# Mutating a minibinder against an Escherichia coli restriction endonuclease subunit S

Target sequence, from subunit S: MPDEIITGSLEQFVKFSSGKSKIKSEISQLQTETDNVPVYGGNGITGYTSEFLIDSATVVVGRVGEYCGCVHKTQCQVWITDNALFPKWISDIITIDYLFVLLDCLNLNQYKSRSGQPLISQKAIATIPVKIPAKIDQSIIFEVYNHINETINTLNLKVIKNRRLKSAILAPDGGI

Starting binder: MGELMKAFEKQEKQYEKFGLTDKQLKLIEKAVNKLDKKFGIKLSKSVADILIGLTFLKFFEAFGIKDLKEFSKEIKKKI

Modelled complex:
């Protein structure tokens, strides 16, 4: 049977909102029974707090800073700061898992503002062309994507976190 | 041989222009072969093409390939 793939701009399938600022004194660096809710900022979890903004697993895109455009899947109860974007609406034809894959692969950092502090707006990414396969294919793509990432993480267990050193070990000049 | 290895063999030449060493290409091929043994028979050609594009993208990021913007344009055509 031929695959049916729906194409369109990103904004046709997802609408984003920014998160909400949180006072630093309310954010703990350690997860405790009281401060059990992860806080997501411009590049993943920045700490833990007692209140949630969102009571469901979602996808977070860094909005501000050097790592803007980075993408993370969240746990259920999370706080999301105004340094990140998250979906306030997702079309019924796309799963949250495939949305993660799609956003993670688009190299969203390239859409950052060019002056001042780097910023990504939902307007800047709205017109990106995307393909939405059938949901069964979305599930398979997510599963395979996880295996790809696991393979790369296994390689990176032998490489120091410093991106420059990782590049030198894996670089095209005849490295490993 | 499943659909992932078929797609890999079809596409690998077009990605050589981004500066992959033979060792880097072999690492990608090894990873694709493992995925193909697990998933490759179940996949349509179109899904396999998407997945090979994604595989090259993730490995290029891991290798620190300098000009990912041009490569990202190629991947956008697939996804």
């Amino acid at each position: 049977m031929p695959d049916e793939i729906i194409t369109g701009s990103l904004e046709q399938f997802v609408k984003f909102s920014s998160g909400k600022s949180k006072i630093k004194s309310e954010i703990s660096q350690l997860q405790t029974e009281t401060d059990n809710v992860p806080v997501y900022g411009g590049n993943g979890i920045t700490g833990y707090t007692s209140e949630f903004l969102i009571d469901s697993a979602t996808v977070v895109v860094g909005r501000v800073g050097e790592y803007c455009g980075c993408v993370h899947k969240t746990q259920c109860q999370v706080w999301i700061t105004d340094n990140a974007l998250f979906p306030k609406w997702i079309s019924d034809i796309i799963t949250i898992d495939y949305l993660f894959v799609l956003l993670d692969c688009l190299n969203l950092n390239q859409y950052k503002s060019r002056s001042g502090q780097p910023l990504i707006s939902q307007k800047a990414i709205a017109t990106i062309p995307v393909k939405i396969p059938a949901k069964i294919d979305q599930s398979i793509i997510f599963e395979v994507y996880n295996h790809i990432n696991e393979t790369i993480n296994t390689l990176n267990l032998k490489v120091i976190k410093n991106r420059r050193l990782k590049s030198a070990i894996l670089a095209p000049d005849g490295g490993i | 041989m499943g659909e992932l290895m078929k797609a890999f063999e079809k596409q690998e030449k077009q990605y050589e222009k981004f500066g992959l060493t033979d060792k880097q290409l072999k690492l990608i091929e090894k990873a694709v072969n493992k995925l193909d043994k697990k998933f490759g028979i179940k996949l349509s050609k179109s899904v396999a093409d998407i997945l090979i594009g994604l595989t090259f993208l993730k490995f290029f990021e891991a290798f620190g390939i300098k000009d990912l913007k041009e490569f990202s344009k190629e991947i956008k055509k697939k996804i």

The site is mostly helical. Binder helices 2 and 3 cover a largely hydrophobic stretch that includes target I141, V144, I148 and I152, and binder K58 forms a salt bridge with target D104. The binder's C-terminal end meets target L102, C105, L106 and K131.

All structures and shifts in binding described here are computed predictions, untested by experiment. Each mutant is built on the running best, initially the starting binder, and compared with it.

## F63E

Q: What does an acid in place of this helix 3 phenylalanine do?

A: F63E is predicted to destabilize the complex strongly. The phenylalanine has no consistent target contact, and glutamate only grazes target N156 and V159. The ring may instead support the binder's own fold.

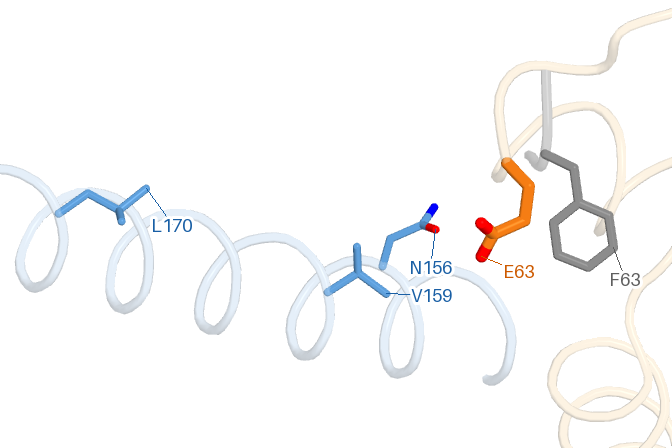
F63E near target N156, V159 and L170, with the old side chain gray, the new one orange and target residues blue. These views use one predicted model apiece and draw its polar contacts as dashes; the text goes by what most predictions agree on, which may be fewer bonds.

## S44P+L57Y

Q: How do a loop proline and a helix 3 tyrosine fare together?

A: S44P+L57Y leaves predicted stability about the same. Proline, lacking serine's hydroxyl, trades a hydrogen bond to target D3 for packing. Tyrosine rests on target C105 just as leucine does.

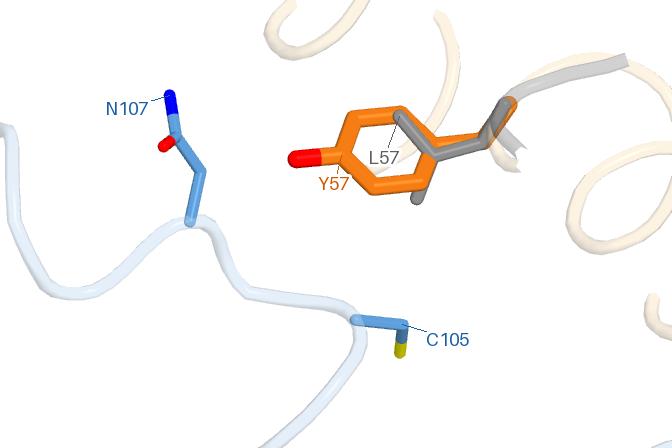
L57Y beside target C105 and N107.

## I79L

Q: Does the branching of the binder's terminal residue matter?

A: I79L is predicted to be neutral. Packing against target L102 and C105 disappears, but backbone hydrogen bonding to target K131 persists, which may explain the tolerance.

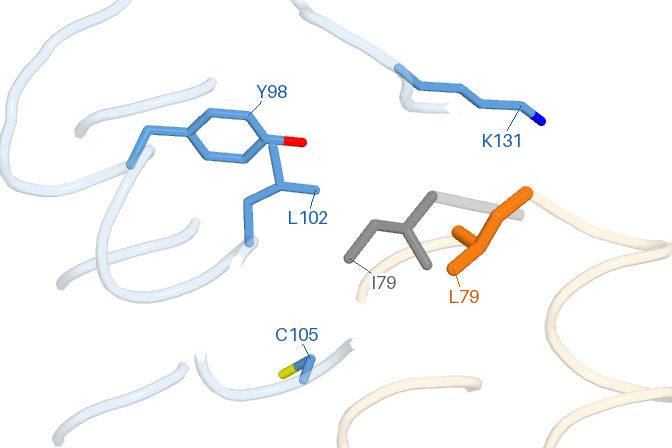
I79L with target Y98, L102, C105 and K131.

## K78R

Q: What follows from exchanging positive side chains on helix 4?

A: K78R makes little predicted difference. Both residues merely brush target K131.

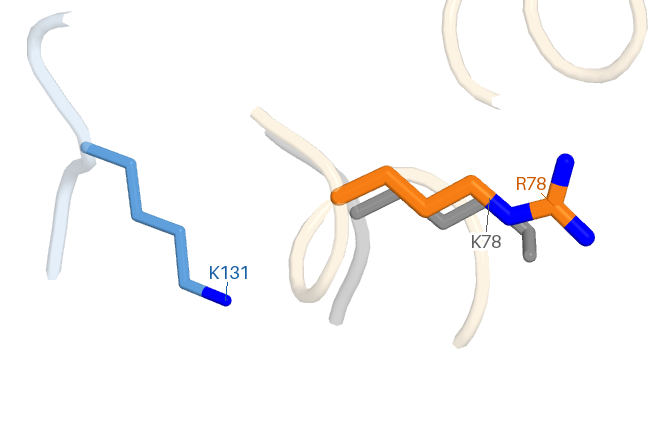
K78R beside target K131.

## L54I+K76Q

Q: What happens with isoleucine on helix 3 and glutamine on helix 4?

A: L54I+K76Q is predicted to stabilize the complex and becomes the running best. Binder I54 keeps the contact with target C105 and adds Y145. Binder Q76 stays against target L106, while its hydrogen bond moves from target Y111 to Q110.

Binder S44, T55 and I79 also gain packing against target D3, I148 and L106, respectively. A closer overall fit may be responsible, but neither mutation can be credited alone.

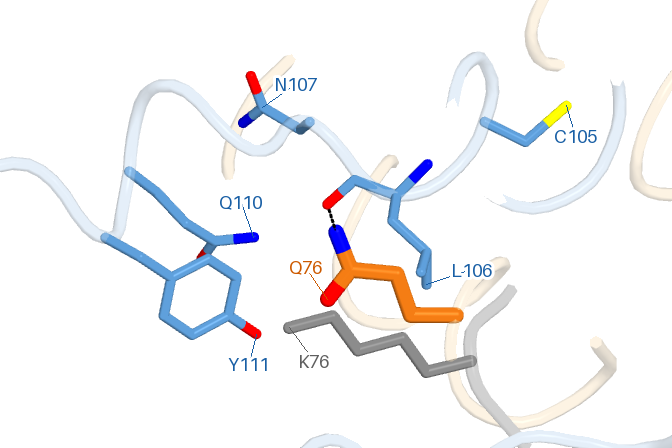
K76Q with target L106, Q110 and Y111.

## A31L

Q: How does a larger hydrophobic residue do here on helix 2?

A: Predicted stability holds level with A31L. Alanine hardly reaches target T151, whereas leucine lies against both T151 and I148, so added contact need not bring a gain.

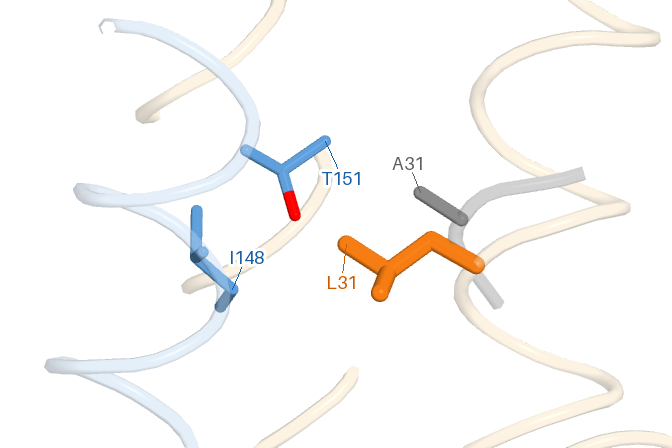
A31L beside target I148 and T151.

## Q24V

Q: What if this helix 2 glutamine becomes valine?

A: Q24V is predicted to destabilize the complex greatly. A faint contact with target L170 vanishes and the binder shifts. Binder L35 and F39 lose packing against target H147, and F39 also leaves target V144, although binder S46 gains target I5. Valine's low helix propensity might contribute.

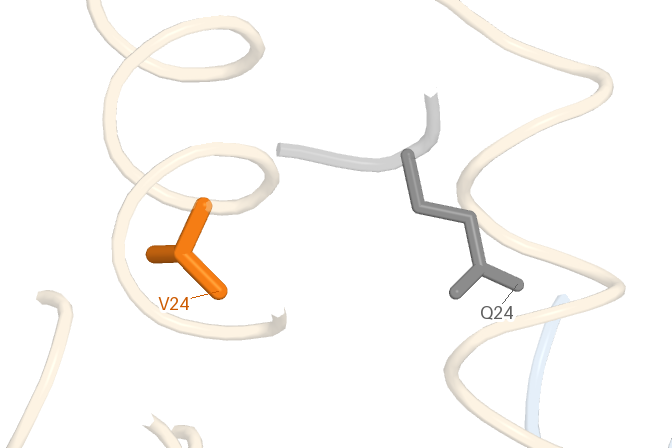
Q24V, with the old binder overlaid on the new pose.

## Q76N

Q: Does shortening this helix 4 amide change anything?

A: Q76N has essentially no predicted effect on stability. Asparagine still lies against target L106, and hydrogen bonds to that residue's backbone and to target Y111 replace the one to Q110. This patch seems to offer interchangeable polar partners.

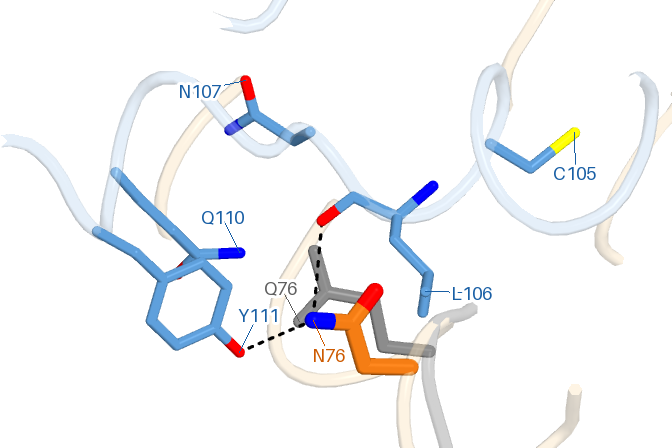
Q76N with target L106, Q110 and Y111.

## A62Y+K77M

Q: What comes of tyrosine on helix 3 with methionine on helix 4?

A: A62Y+K77M is predicted neither to stabilize nor to destabilize the complex. Tyrosine extends alanine's contact with target I152 to L155 and N156, and binder residue 77 goes from grazing target K131 to a backbone hydrogen bond. Binder T55 and I79 lose target I148 and L106, respectively, perhaps offsetting this.

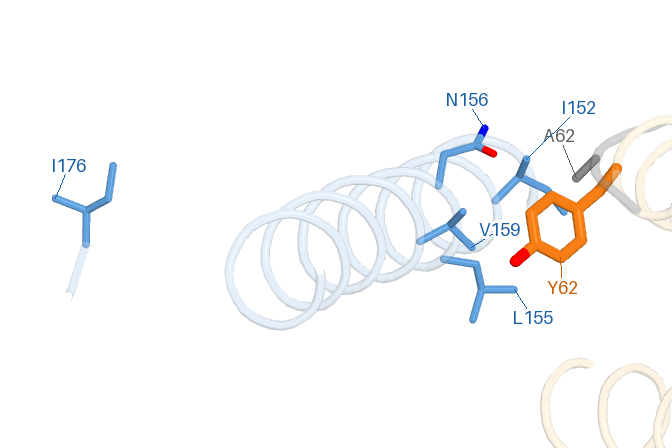
A62Y near target I152, L155 and N156.

## L43I+K78F

Q: How does a loop isoleucine combine with a helix 4 phenylalanine?

A: The prediction for L43I+K78F roughly matches the running best, as do the contacts. Binder residue 43 still meets target I140, and residue 78 still only skims target K131.

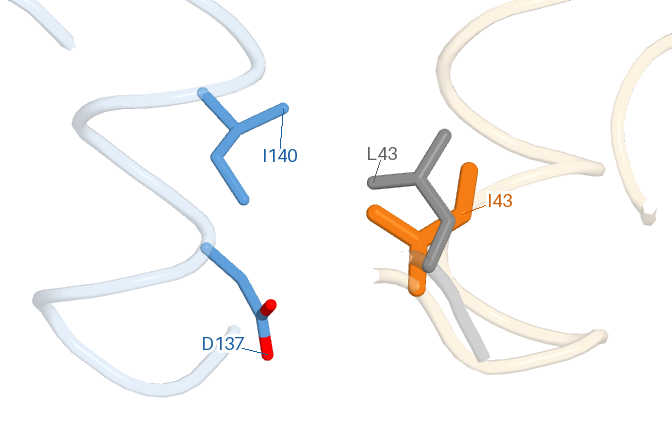
L43I beside target D137 and I140.

## A62M+K69H

Q: What about methionine on helix 3 and histidine on helix 4?

A: A62M+K69H comes out neutral in the prediction. Methionine adds target L155 and N156 to the I152 contact, and histidine meets target Q110 where lysine just brushes N107. Binder K58 gains packing against target I152, but binder S44 and T55 lose theirs, suggesting an even trade.

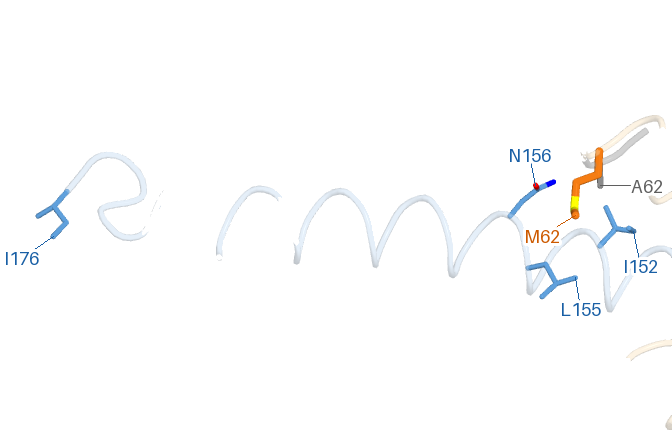
A62M near target I152, L155 and N156.

## L35E

Q: What does a charge in place of this helix 2 leucine do?

A: L35E leaves the complex about as stable in the model. Glutamate keeps leucine's packing against target V144 and H147 and adds a hydrogen bond to H147, which may compensate for placing a charge there. The binder shifts, gaining contacts with target I140 and I148 and losing some with Y145 and H147.

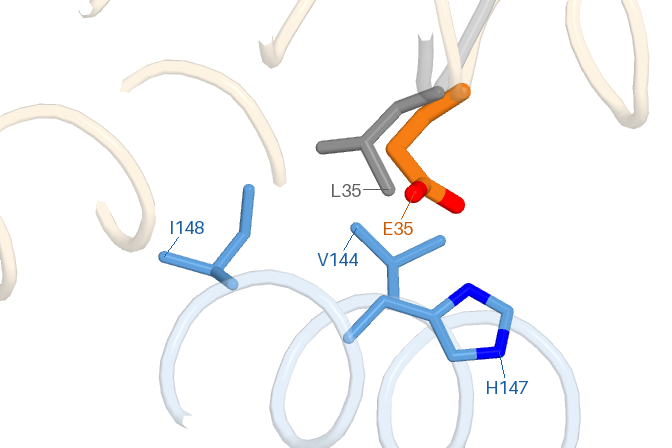
L35E with target V144, H147 and I148.

## A62Y

Q: How does this helix 3 tyrosine behave alone?

A: A62Y is predicted to leave stability unchanged. It again reaches beyond target I152 to L155 and N156. Binder K38 and K58 gain contacts while S44 and T55 lose some, so bulk here appears to redistribute contacts without net benefit.

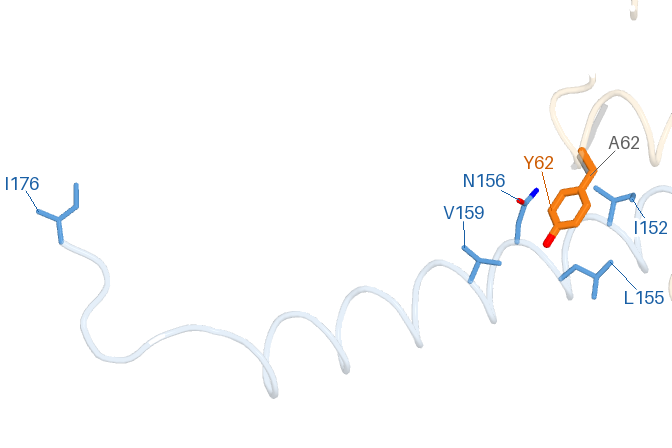
A62Y with target I152, L155 and N156.

## Q24M

Q: How does unbranched methionine fare at this helix 2 position?

A: Q24M is predicted to destabilize the complex severely. The light touch on target L170 goes, the binder shifts, and binder S44 loses its hold on target D3. Methionine suits helices, so helix propensity cannot explain both mutants at this position. Glutamine's polar amide may help maintain the pose, though its contacts do not show how.

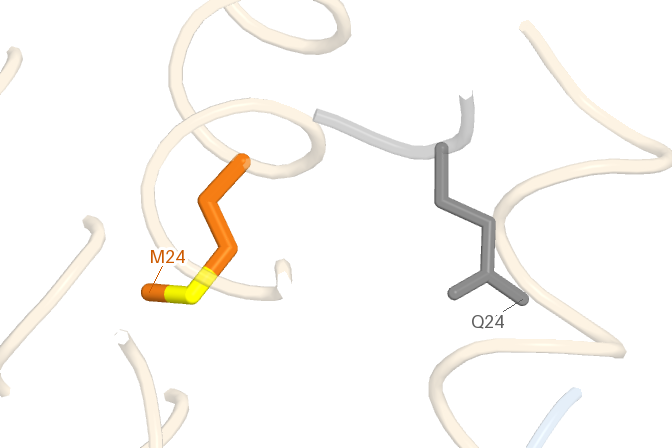
Q24M, with the old binder superimposed on the new pose.

## K77Y

Q: What if an aromatic ring replaces this helix 4 lysine?

A: Little change in stability is predicted for K77Y. A marginal contact with target K131 becomes a backbone hydrogen bond, as it does with methionine, so the ring seems to add nothing specific.

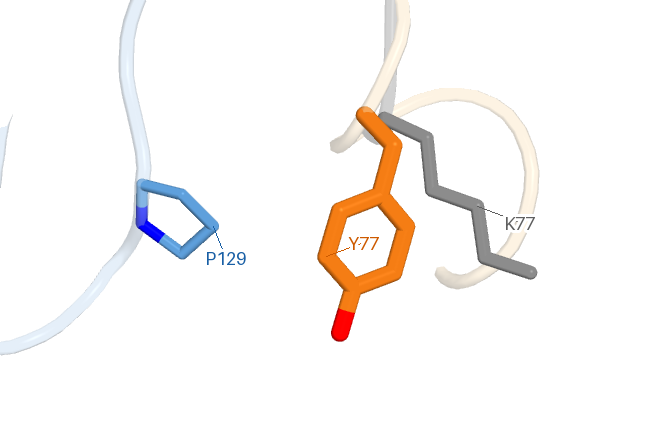
K77Y beside target P129.

## L51I

Q: What does moving a methyl branch on helix 3 do?

A: L51I is predicted to stabilize the complex, making this mutant the running best. Both isomers sit against target I141 and V144. Binder F39 gains target I140 and binder F59 gains target I148. Meanwhile, target Y145 loses its packing with binder I54 and its hydrogen bond with binder K58, and binder S44 loses packing against target D3. Isoleucine's shape may seat the helices better on the hydrophobic stretch, but similar changes accompany the neutral L35E, so contacts alone do not explain the gain.

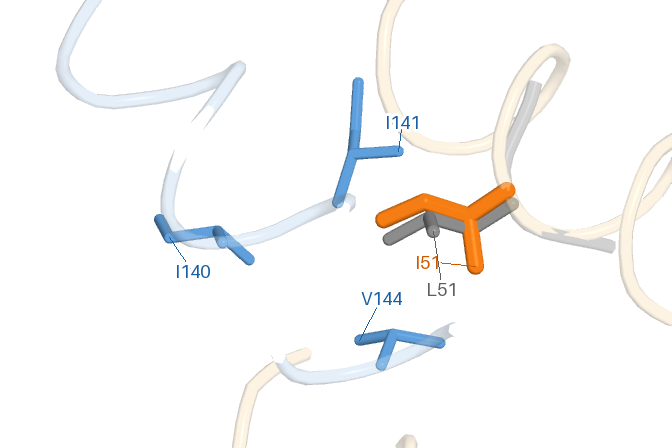
L51I with target I140, I141 and V144.

## K45N

Q: Does removing this helix 3 charge matter?

A: K45N has no appreciable predicted effect. Neither lysine nor asparagine makes lasting contact with the target.

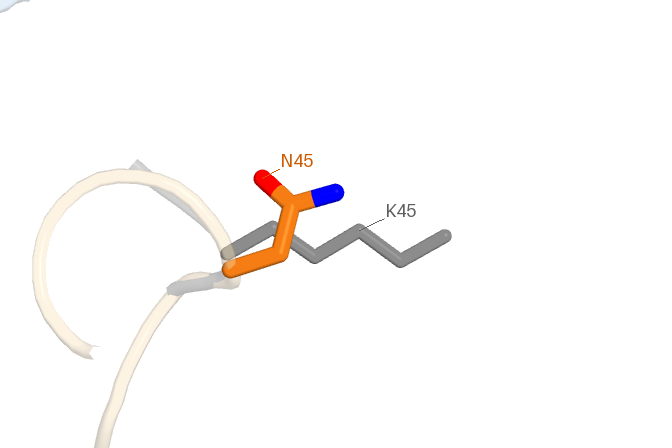
K45N on the binder.

## What this target wants from a binder

The overall best design carries L51I+L54I+K76Q and is predicted to form a far more stable complex than the starting binder, with a confidently modelled interface.

Its sequence: MGELMKAFEKQEKQYEKFGLTDKQLKLIEKAVNKLDKKFGIKLSKSVADIIIGITFLKFFEAFGIKDLKEFSKEIQKKI

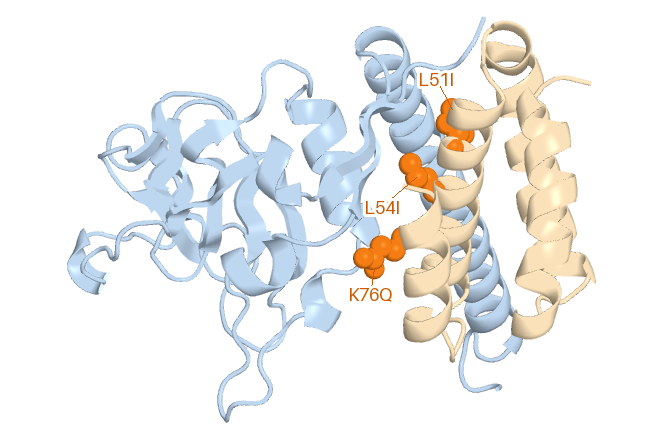
The final complex, with the target pale blue, the binder pale orange and side chains that differ from the start as orange spheres.

The predictions favor a hydrophobic binder face, with F39, L43, V47, I51 and F59, joined by T55, covering target I140, I141, V144, I148 and I152. Binder I54, L57 and I79 gather around target C105. Isoleucine is preferred to leucine at binder position 51, while I54 and Q76 are supported as a pair.

Polar contacts frame this face in the final model. Binder K38 pairs with target E143 and H147, K58 with target D104, S46 with target D3, and Q76 now with target Y111. Either amide side chain serves at position 76. Binder residues 77 and 79 hold target K131 through backbone hydrogen bonds and tolerate the replacements tried.

The predictions argue against replacing binder Q24 with valine or methionine, or F63 with glutamate, even though neither original residue makes much target contact. Extra bulk at binder positions 31 and 62 adds contacts without a predicted gain in stability.